# Fitting a minibinder to a RyR domain protein

The binder covers a largely helical surface of its target, a RyR domain protein, where hydrophobic patches lie among charged side chains and arginine-bearing loops.

Target sequence: MLKKDLELDRRWQQLRLRLGEQIGRRPKDLNAILFLIGVQELGQGRRTFSKEEKQDLMHIAICKVLSYAGYYELEGLDEQGWPHWKMVNPLPHFDLLEQEKLLKMQVLDYFEQEMGWVFVG

Starting binder: MEFELTEEDFEKFKKHGYFYLFLAIANLSPEERRKVYKQLEENGLDDFLDKFYEDLDEFFEEE

Predicted structure:
Amino acid sequence: MLKKDLELDRRWQQLRLRLGEQIGRRPKDLNAILFLIGVQELGQGRRTFSKEEKQDLMHIAICKVLSYAGYYELEGLDEQGWPHWKMVNPLPHFDLLEQEKLLKMQVLDYFEQEMGWVFVG
Amino acid sequence: MEFELTEEDFEKFKKHGYFYLFLAIANLSPEERRKVYKQLEENGLDDFLDKFYEDLDEFFEEE
Repeated sequence: MLKKDLELDRRWQQLRLRLGEQIGRRPKDLNAILFLIGVQELGQGRRTFSKEEKQDLMHIAICKVLSYAGYYELEGLDEQGWPHWKMVNPLPHFDLLEQEKLLKMQVLDYFEQEMGWVFVG
Repeated sequence: MEFELTEEDFEKFKKHGYFYLFLAIANLSPEERRKVYKQLEENGLDDFLDKFYEDLDEFFEEE
């Protein structure tokens, strides 16, 4: 039942190891990796983000990774360069474990598609 | 479409982390998301977010 869960876990650990090598420290958890994706998608490099901006970074990260599964589409950038996303399919009613697995799968897809990284499950 | 958070939702945020919150509000407009965050703050239920922000600041120490 769990061959795909083992594949996901192996790919996830490879991602964490590779991020640790690239950044010099491993992200604590899925939330930290989502934040990194948000910063990358904003494309403004390293800067101080306000509390409200951090909330928005998490949102654009969620939308970006879920776009690979067809739930969101990019509408465009606003005047300040922030991407705006539109839900184009409703999210399924998943329990928390399924939601975490979905997000992990989409995060792995993000790094494979955007960075050309390869993860072997 | 109004989104309403329950006490059960807050316990899930505390126990399972912040992605549940971010995913739960992902379909809301920016104004609606701001309302959710404001409601959390007004009810004293945003401690887990403050911890998250602190961890992020520490992770990016050069700031």

Every structure and change in binding described here is computed, not measured. Each round modifies the running best; substituted residues belong to the binder, and the residues they touch belong to the target.

## The binder's third and fourth helices

Round 1. Suppose the starting design acquires phenylalanine 60 to tyrosine, at a ring resting on Phe35 and Leu36. Which way does binding move?

Prediction: Upward, and this becomes the running best. Tyr60 touches Phe35, Val39 and Phe49 and makes a backbone hydrogen bond with Arg46. Its hydroxyl probably adds a polar anchor while preserving aromatic packing.

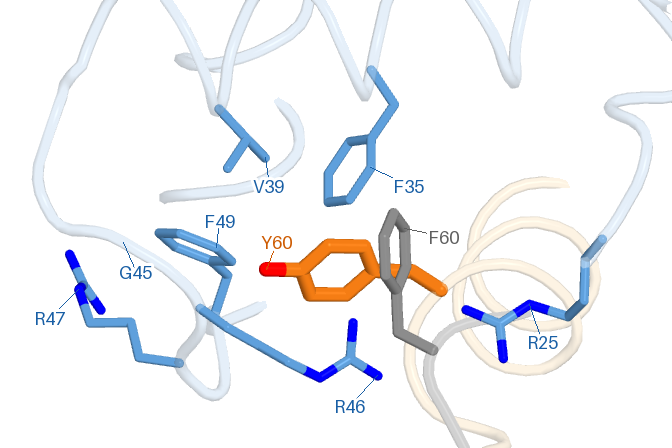
Phenylalanine 60 to tyrosine near Phe35 and Arg46, with the old side chain gray, the new orange and target residues blue. The close-ups each come from a single predicted structure, whose polar contacts are dashed; some don't hold up in repeat predictions, and the text doesn't count them.

Round 2. Is it worth pursuing arginine 34 to histidine, tyrosine 37 to phenylalanine and glutamate 61 to phenylalanine? Arg34 salt-bridges Asp56, Tyr37 meets Gln55, and Glu61 only grazes the target.

Prediction: Yes, binding improves, and all three carry forward. His34 hydrogen-bonds to Asp56, Phe37 keeps Gln55, and Phe61 lies against Arg47. The added packing may help, though no substitution is tested alone.

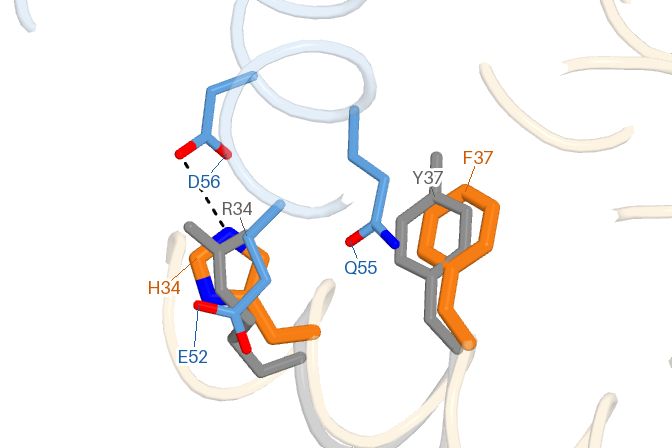
Arginine 34 to histidine and tyrosine 37 to phenylalanine, beside Glu52, Gln55 and Asp56.

Round 3. How does binding shift with alanine 26 to leucine and phenylalanine 59 to tyrosine? Ala26 has a backbone hydrogen bond with Tyr72; Phe59 nestles among Ile23, Arg25, Pro27, Ala32 and Leu36.

Prediction: Sharply downward. Leu26 reaches His59 and Ile62, but Tyr59 merely brushes Lys28, suggesting that the mostly nonpolar pocket tolerates a hydroxyl poorly.

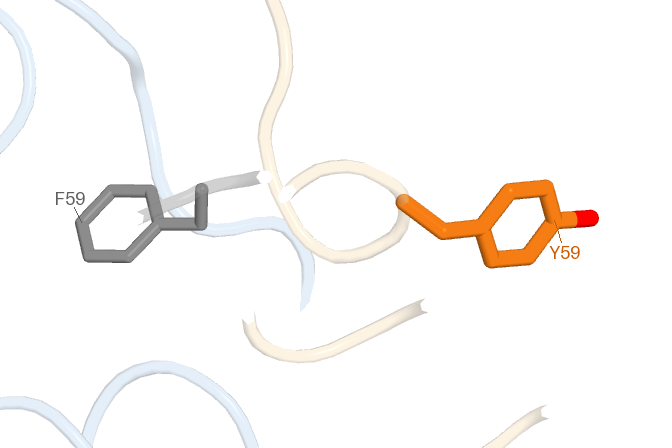
Phenylalanine 59 to tyrosine, with the old binder overlaid on the new pose.

Round 4. Is the target held more firmly with arginine 33 to glutamine, phenylalanine 37 to asparagine, phenylalanine 59 to glutamine and glutamate 62 to tyrosine? Arg33 engages Asp56 and His59, Phe37 meets Gln55, Phe59 fills its pocket, and Glu62 grazes Arg25.

Prediction: No, far less firmly, and no reliable arrangement emerges. Removing a salt bridge and two rings together is a plausible cause.

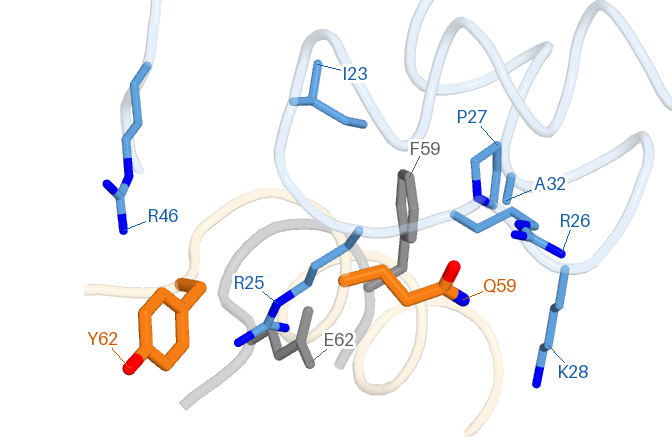
Phenylalanine 59 to glutamine and glutamate 62 to tyrosine, near Ile23, Arg25 and Pro27.

## Along the target's hydrophobic patches

Round 5. What is the effect of phenylalanine 22 to tyrosine, phenylalanine 52 to alanine, leucine 56 to methionine and phenylalanine 61 to glutamine? Phe22 touches Gln55, Met58 and Ile62; the others touch Met58, Phe35 and Arg47, respectively.

Prediction: Strongly negative. Tyr22 and Met56 retain hydrophobic partners, but Ala52 loses Met58, Gln61 loses Arg47, and salt bridges to the target's Lys28 and Lys51 disappear. Reduced packing probably contributes.

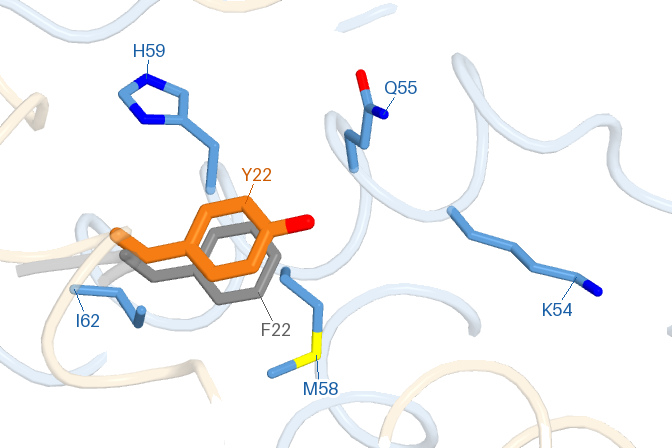
Phenylalanine 22 to tyrosine, beside Gln55, Met58 and Ile62.

Round 6. What is leucine 23 to methionine likely to do, where leucine touches Gln99 and Leu103?

Prediction: Diminish binding. Met23 keeps both partners and adds Leu66, while the binder's Asp55 loses its bridge to the target's Lys28. The local contacts do not explain the decline.

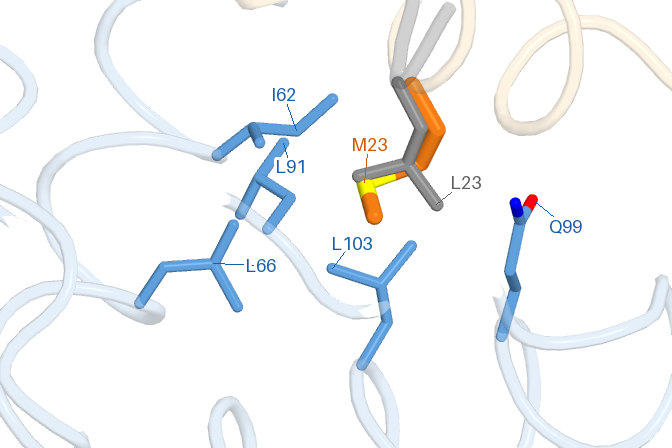
Leucine 23 to methionine, among Leu66, Gln99 and Leu103.

Round 7. Imagine histidine 16 to leucine, phenylalanine 52 to tryptophan, phenylalanine 59 to tyrosine and tyrosine 60 to valine. The originals touch Leu96, Met58, the Ile23 pocket and the Phe35 patch, respectively. Where does binding go?

Prediction: Far downward. Leu16 and Trp52 keep their partners, but Tyr59 loses Ile23, Ala32 and Leu36, and Val60 retains only Phe35. Two neighboring anchors appear to weaken together.

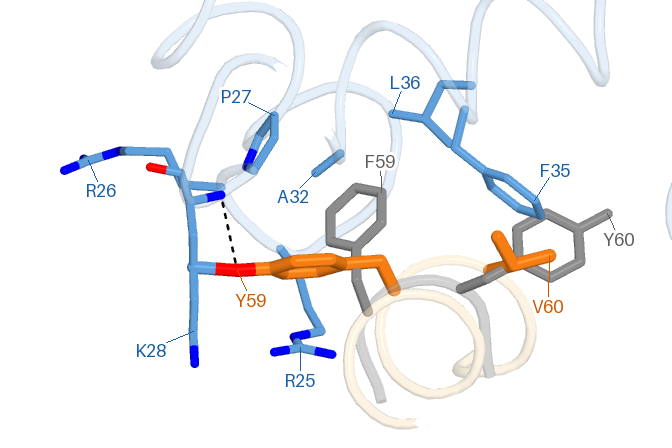
Phenylalanine 59 to tyrosine and tyrosine 60 to valine, near Pro27 and Phe35.

Round 8. Are lysine 38 to tyrosine, phenylalanine 59 to methionine and tyrosine 60 to tryptophan worth pursuing? Lys38 grazes Glu52, Phe59 occupies its pocket, and Tyr60 spans Phe35, Val39, Arg46 and Phe49.

Prediction: No, binding worsens. Tyr38 finds no lasting partner, and although Trp60 packs broadly, Met59 holds only Pro27 and Ala32. A flexible chain may fill that pocket less well than a ring.

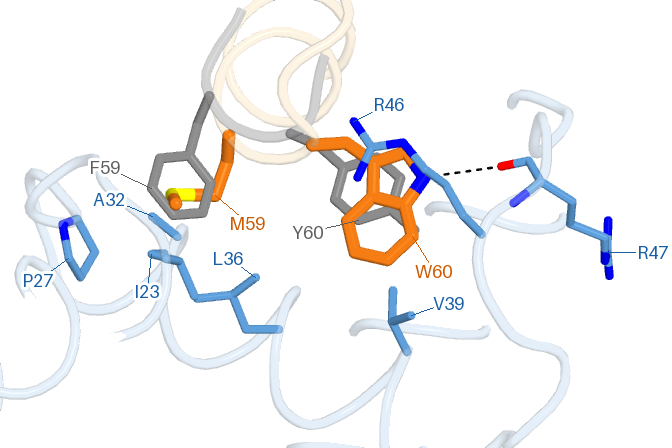
Tyrosine 60 to tryptophan and phenylalanine 59 to methionine, near Pro27, Leu36 and Val39.

Round 9. Does binding shift with leucine 28 to alanine, aspartate 55 to glutamate, aspartate 57 to alanine and phenylalanine 61 to tyrosine? Leu28 has no stable target partner, the aspartates pair with Lys28 and Lys54, and Phe61 meets Arg47.

Prediction: It drops steeply, and the binder cannot be placed confidently. Disturbed charge pairing is one possible reason.

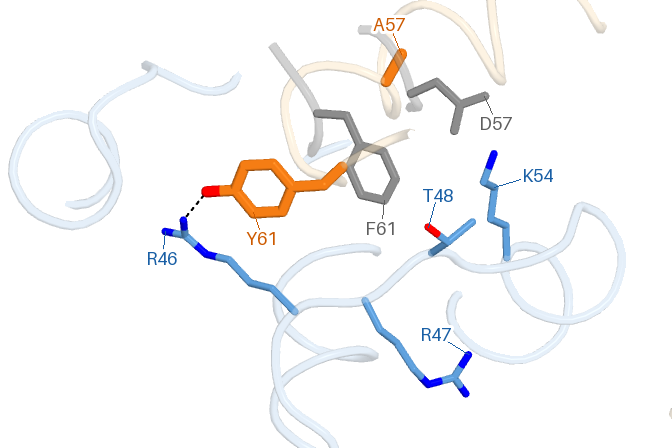
Phenylalanine 61 to tyrosine and aspartate 57 to alanine, near Arg47 and Lys54.

## The binder's second helix and its neighbors

Round 10. Do leucine 23 to methionine, isoleucine 25 to leucine, proline 30 to glutamine and glutamate 62 to glycine give a firmer hold? Leu23 touches Gln99 and Leu103, Ile25 lacks steady contact, Pro30 skims Asp56 and His84, and Glu62 grazes Arg25.

Prediction: Yes, and this becomes the running best. Met23 touches Ile62, Leu66 and Leu103, while Gln30 hydrogen-bonds to Asp56. Since Met23 alone fares worse, the gain presumably depends on its companions, perhaps Gln30.

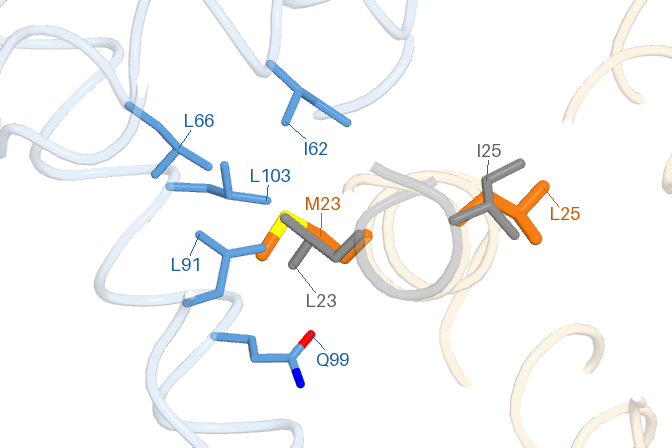
Leucine 23 to methionine and isoleucine 25 to leucine, with Ile62, Leu66 and Leu103.

Round 11. What effect follows from alanine 26 to valine, histidine 34 to arginine, phenylalanine 37 to tyrosine and tyrosine 60 to phenylalanine? Their present partners include Tyr72, Asp56, Gln55 and Arg46, respectively.

Prediction: A negative one. Val26 keeps Tyr72 and Arg34 bridges Glu52 and Asp56, but Phe60 loses Arg25 and Arg46. Removing the hydroxyl may hurt, consistent with round 1.

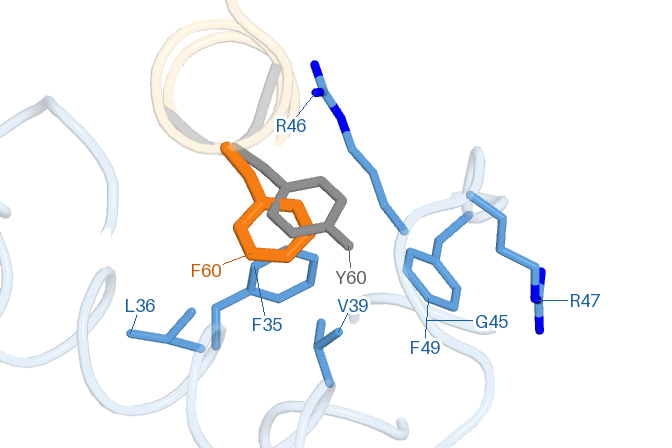
Tyrosine 60 to phenylalanine, beside Phe35, Val39 and Arg46.

Round 12. What are phenylalanine 22 to tyrosine, phenylalanine 37 to lysine and aspartate 55 to leucine likely to do? Both rings meet Gln55, Phe22 also covers Met58 and Ile62, and Asp55 pairs with Lys28.

Prediction: Greatly diminish binding, leaving no trustworthy placement. A buried hydroxyl or a less negative charge near the target's lysines could be responsible.

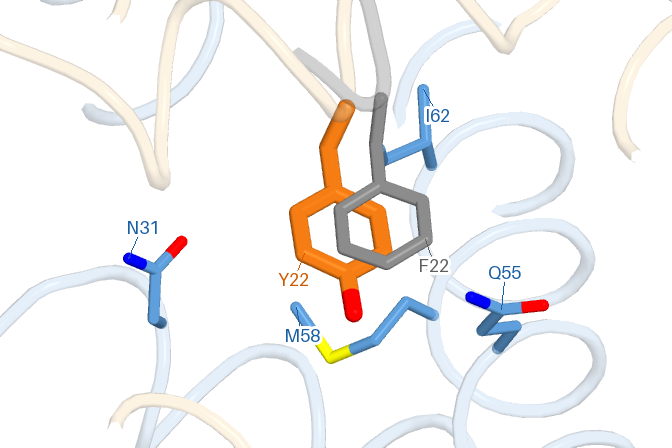
Phenylalanine 22 to tyrosine, near Asn31, Met58 and Ile62.

Round 13. If the running best acquires histidine 16 to isoleucine, phenylalanine 19 to histidine and aspartate 50 to tryptophan, which way does binding move? His16 touches Leu96, Phe19 covers Leu30, Glu100 and Leu103, and Asp50 pairs with Lys51.

Prediction: Steeply downward. Ile16 keeps Leu96, His19 loses Glu100, and Trp50 has no steady partner. Losing that salt bridge and placing a polar ring against leucines may both matter.

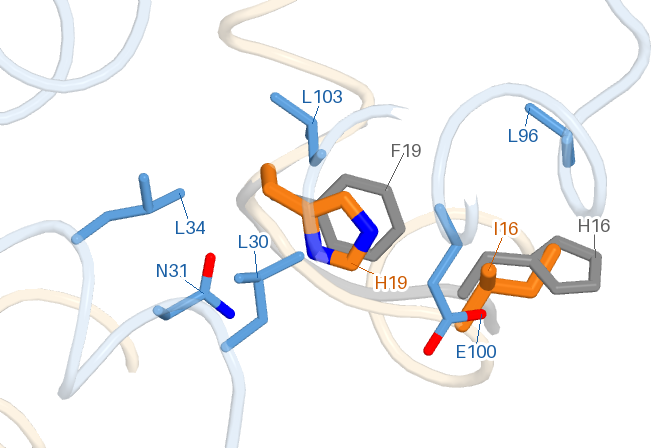
Phenylalanine 19 to histidine and histidine 16 to isoleucine, near Leu30, Leu96 and Leu103.

## Around the rim and across the center

Round 14. Are glutamine 39 to glutamate and glutamate 54 to aspartate worth pursuing? Neither original residue steadily touches the target.

Prediction: Not for binding, which stays about the same, so neither is kept. Both replacements also lack steady contacts, which probably explains it.

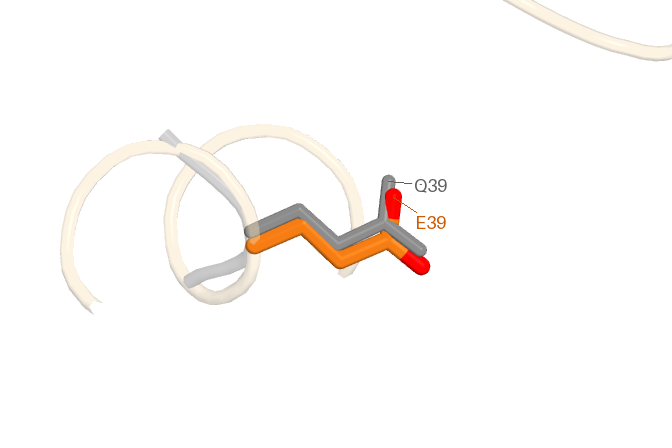
Glutamine 39 to glutamate, with no target residue close enough to draw.

Round 15. How, if at all, does binding shift with asparagine 27 to glycine, at a loop residue touching Met87?

Prediction: It hardly shifts, and Asn27 stays. Gly27 only brushes Tyr72 and Met87, suggesting that the original contact contributes little.

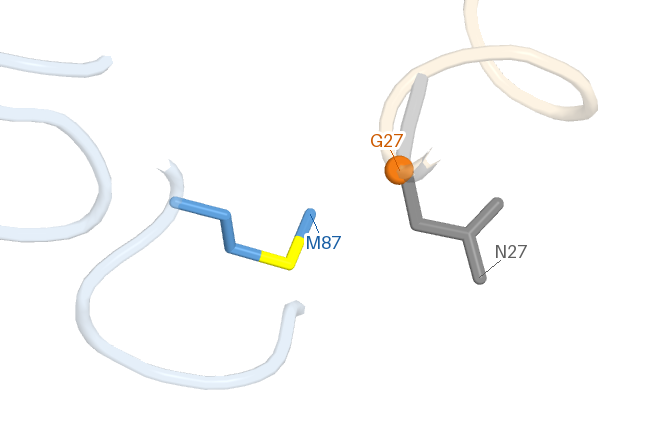
Asparagine 27 to glycine, beside Met87.

Round 16. Is the target bound more firmly after phenylalanine 19 to leucine and alanine 26 to isoleucine? Phe19 covers Leu30, Glu100 and Leu103; Ala26 has its backbone bond with Tyr72.

Prediction: Yes, and both join the running best. Leu19 keeps only Leu30, but Ile26 settles against His59, Ile62 and Cys63, and the binder's Asn27 now hydrogen-bonds to Tyr72. The new packing may outweigh what is lost, though neither substitution is isolated.

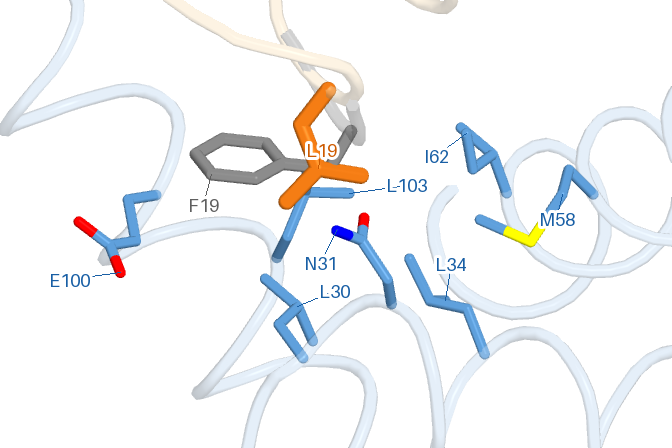
Phenylalanine 19 to leucine, near Leu30, Glu100 and Leu103.

Round 17. What is the effect of glutamine 39 to glutamate alone, at a position without steady target contact?

Prediction: Neutral. Glu39 also finds no partner, so its charge probably matters little, and it is not kept.

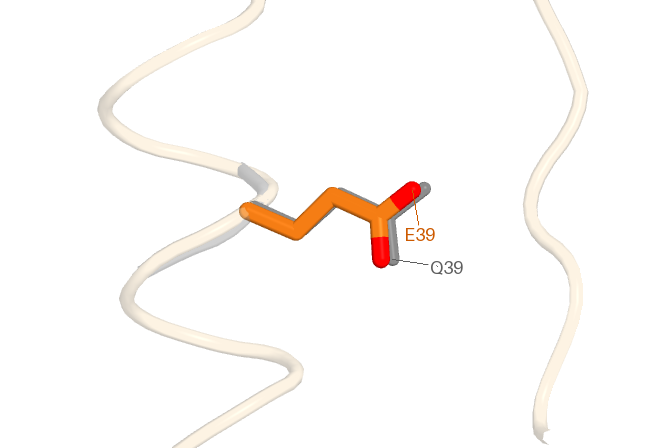
Glutamine 39 to glutamate, with no target residue nearby.

Round 18. What should we expect from asparagine 27 to glutamine, phenylalanine 37 to methionine, tyrosine 53 to arginine and tyrosine 60 to asparagine? Asn27 bonds to Tyr72, Phe37 meets Gln55, Tyr53 touches Lys51, Lys54 and Gln55, and Tyr60 covers the Phe35 patch.

Prediction: Much weaker binding. Gln27 loses Tyr72, Arg53 brings positive charge beside Lys51, and Asn60 gives up Leu36, Val39 and Arg46. Repulsion and lost packing probably combine.

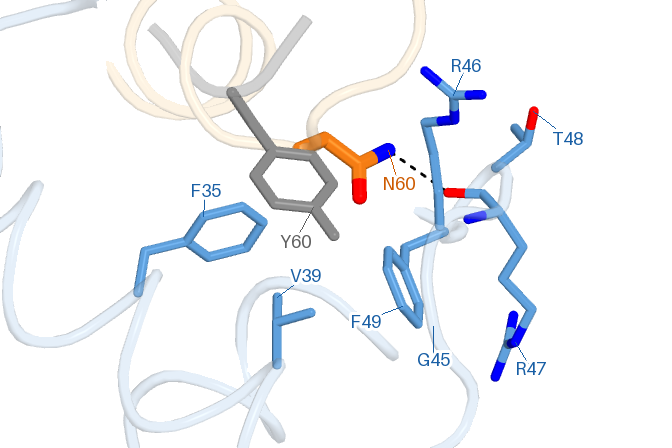
Tyrosine 60 to asparagine, near Phe35, Arg47 and Phe49.

## The whole interface

The best design comes from round 16 and carries the substitutions of rounds 1, 2, 10 and 16. It is predicted to bind far better than the start, with a confidently modelled interface.

Its sequence: MEFELTEEDFEKFKKHGYLYLFMALINLSQEERHKVFKQLEENGLDDFLDKFYEDLDEFYFGE

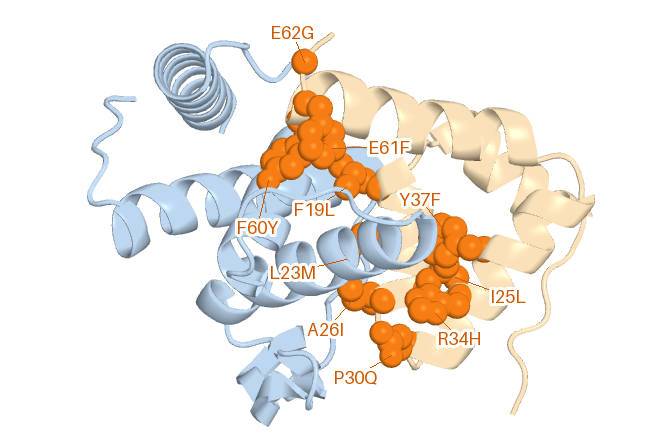
The final complex, with the target pale blue, the binder pale orange and side chains that differ from the start as orange spheres.

What does this target want? On the binder's fourth helix, the predictions favor phenylalanine at 59 for the target's Ile23 pocket and tyrosine at 60 for both packing and hydrogen bonding. Only Tyr60 shows its benefit in isolation. The favored design also has aromatic rings at 52, 53 and 61, and aspartates at 50 and 57 facing target lysines.

On the second helix, the predictions favor nonpolar side chains at 19, 22, 23 and 26, against the target's Leu30, Met58, Leu103 and Ile62. On the third, they favor hydrogen-bond donors at 30, 33 and 34 around the target's Asp56, with phenylalanine at 37.

Mostly on the evidence of combined substitutions, they discourage replacing the binder's Phe59, shrinking 52 or 60, adding polarity at 19 or 22, removing the acids at 50, 55 or 57, and placing positive charge beside the target's Lys51.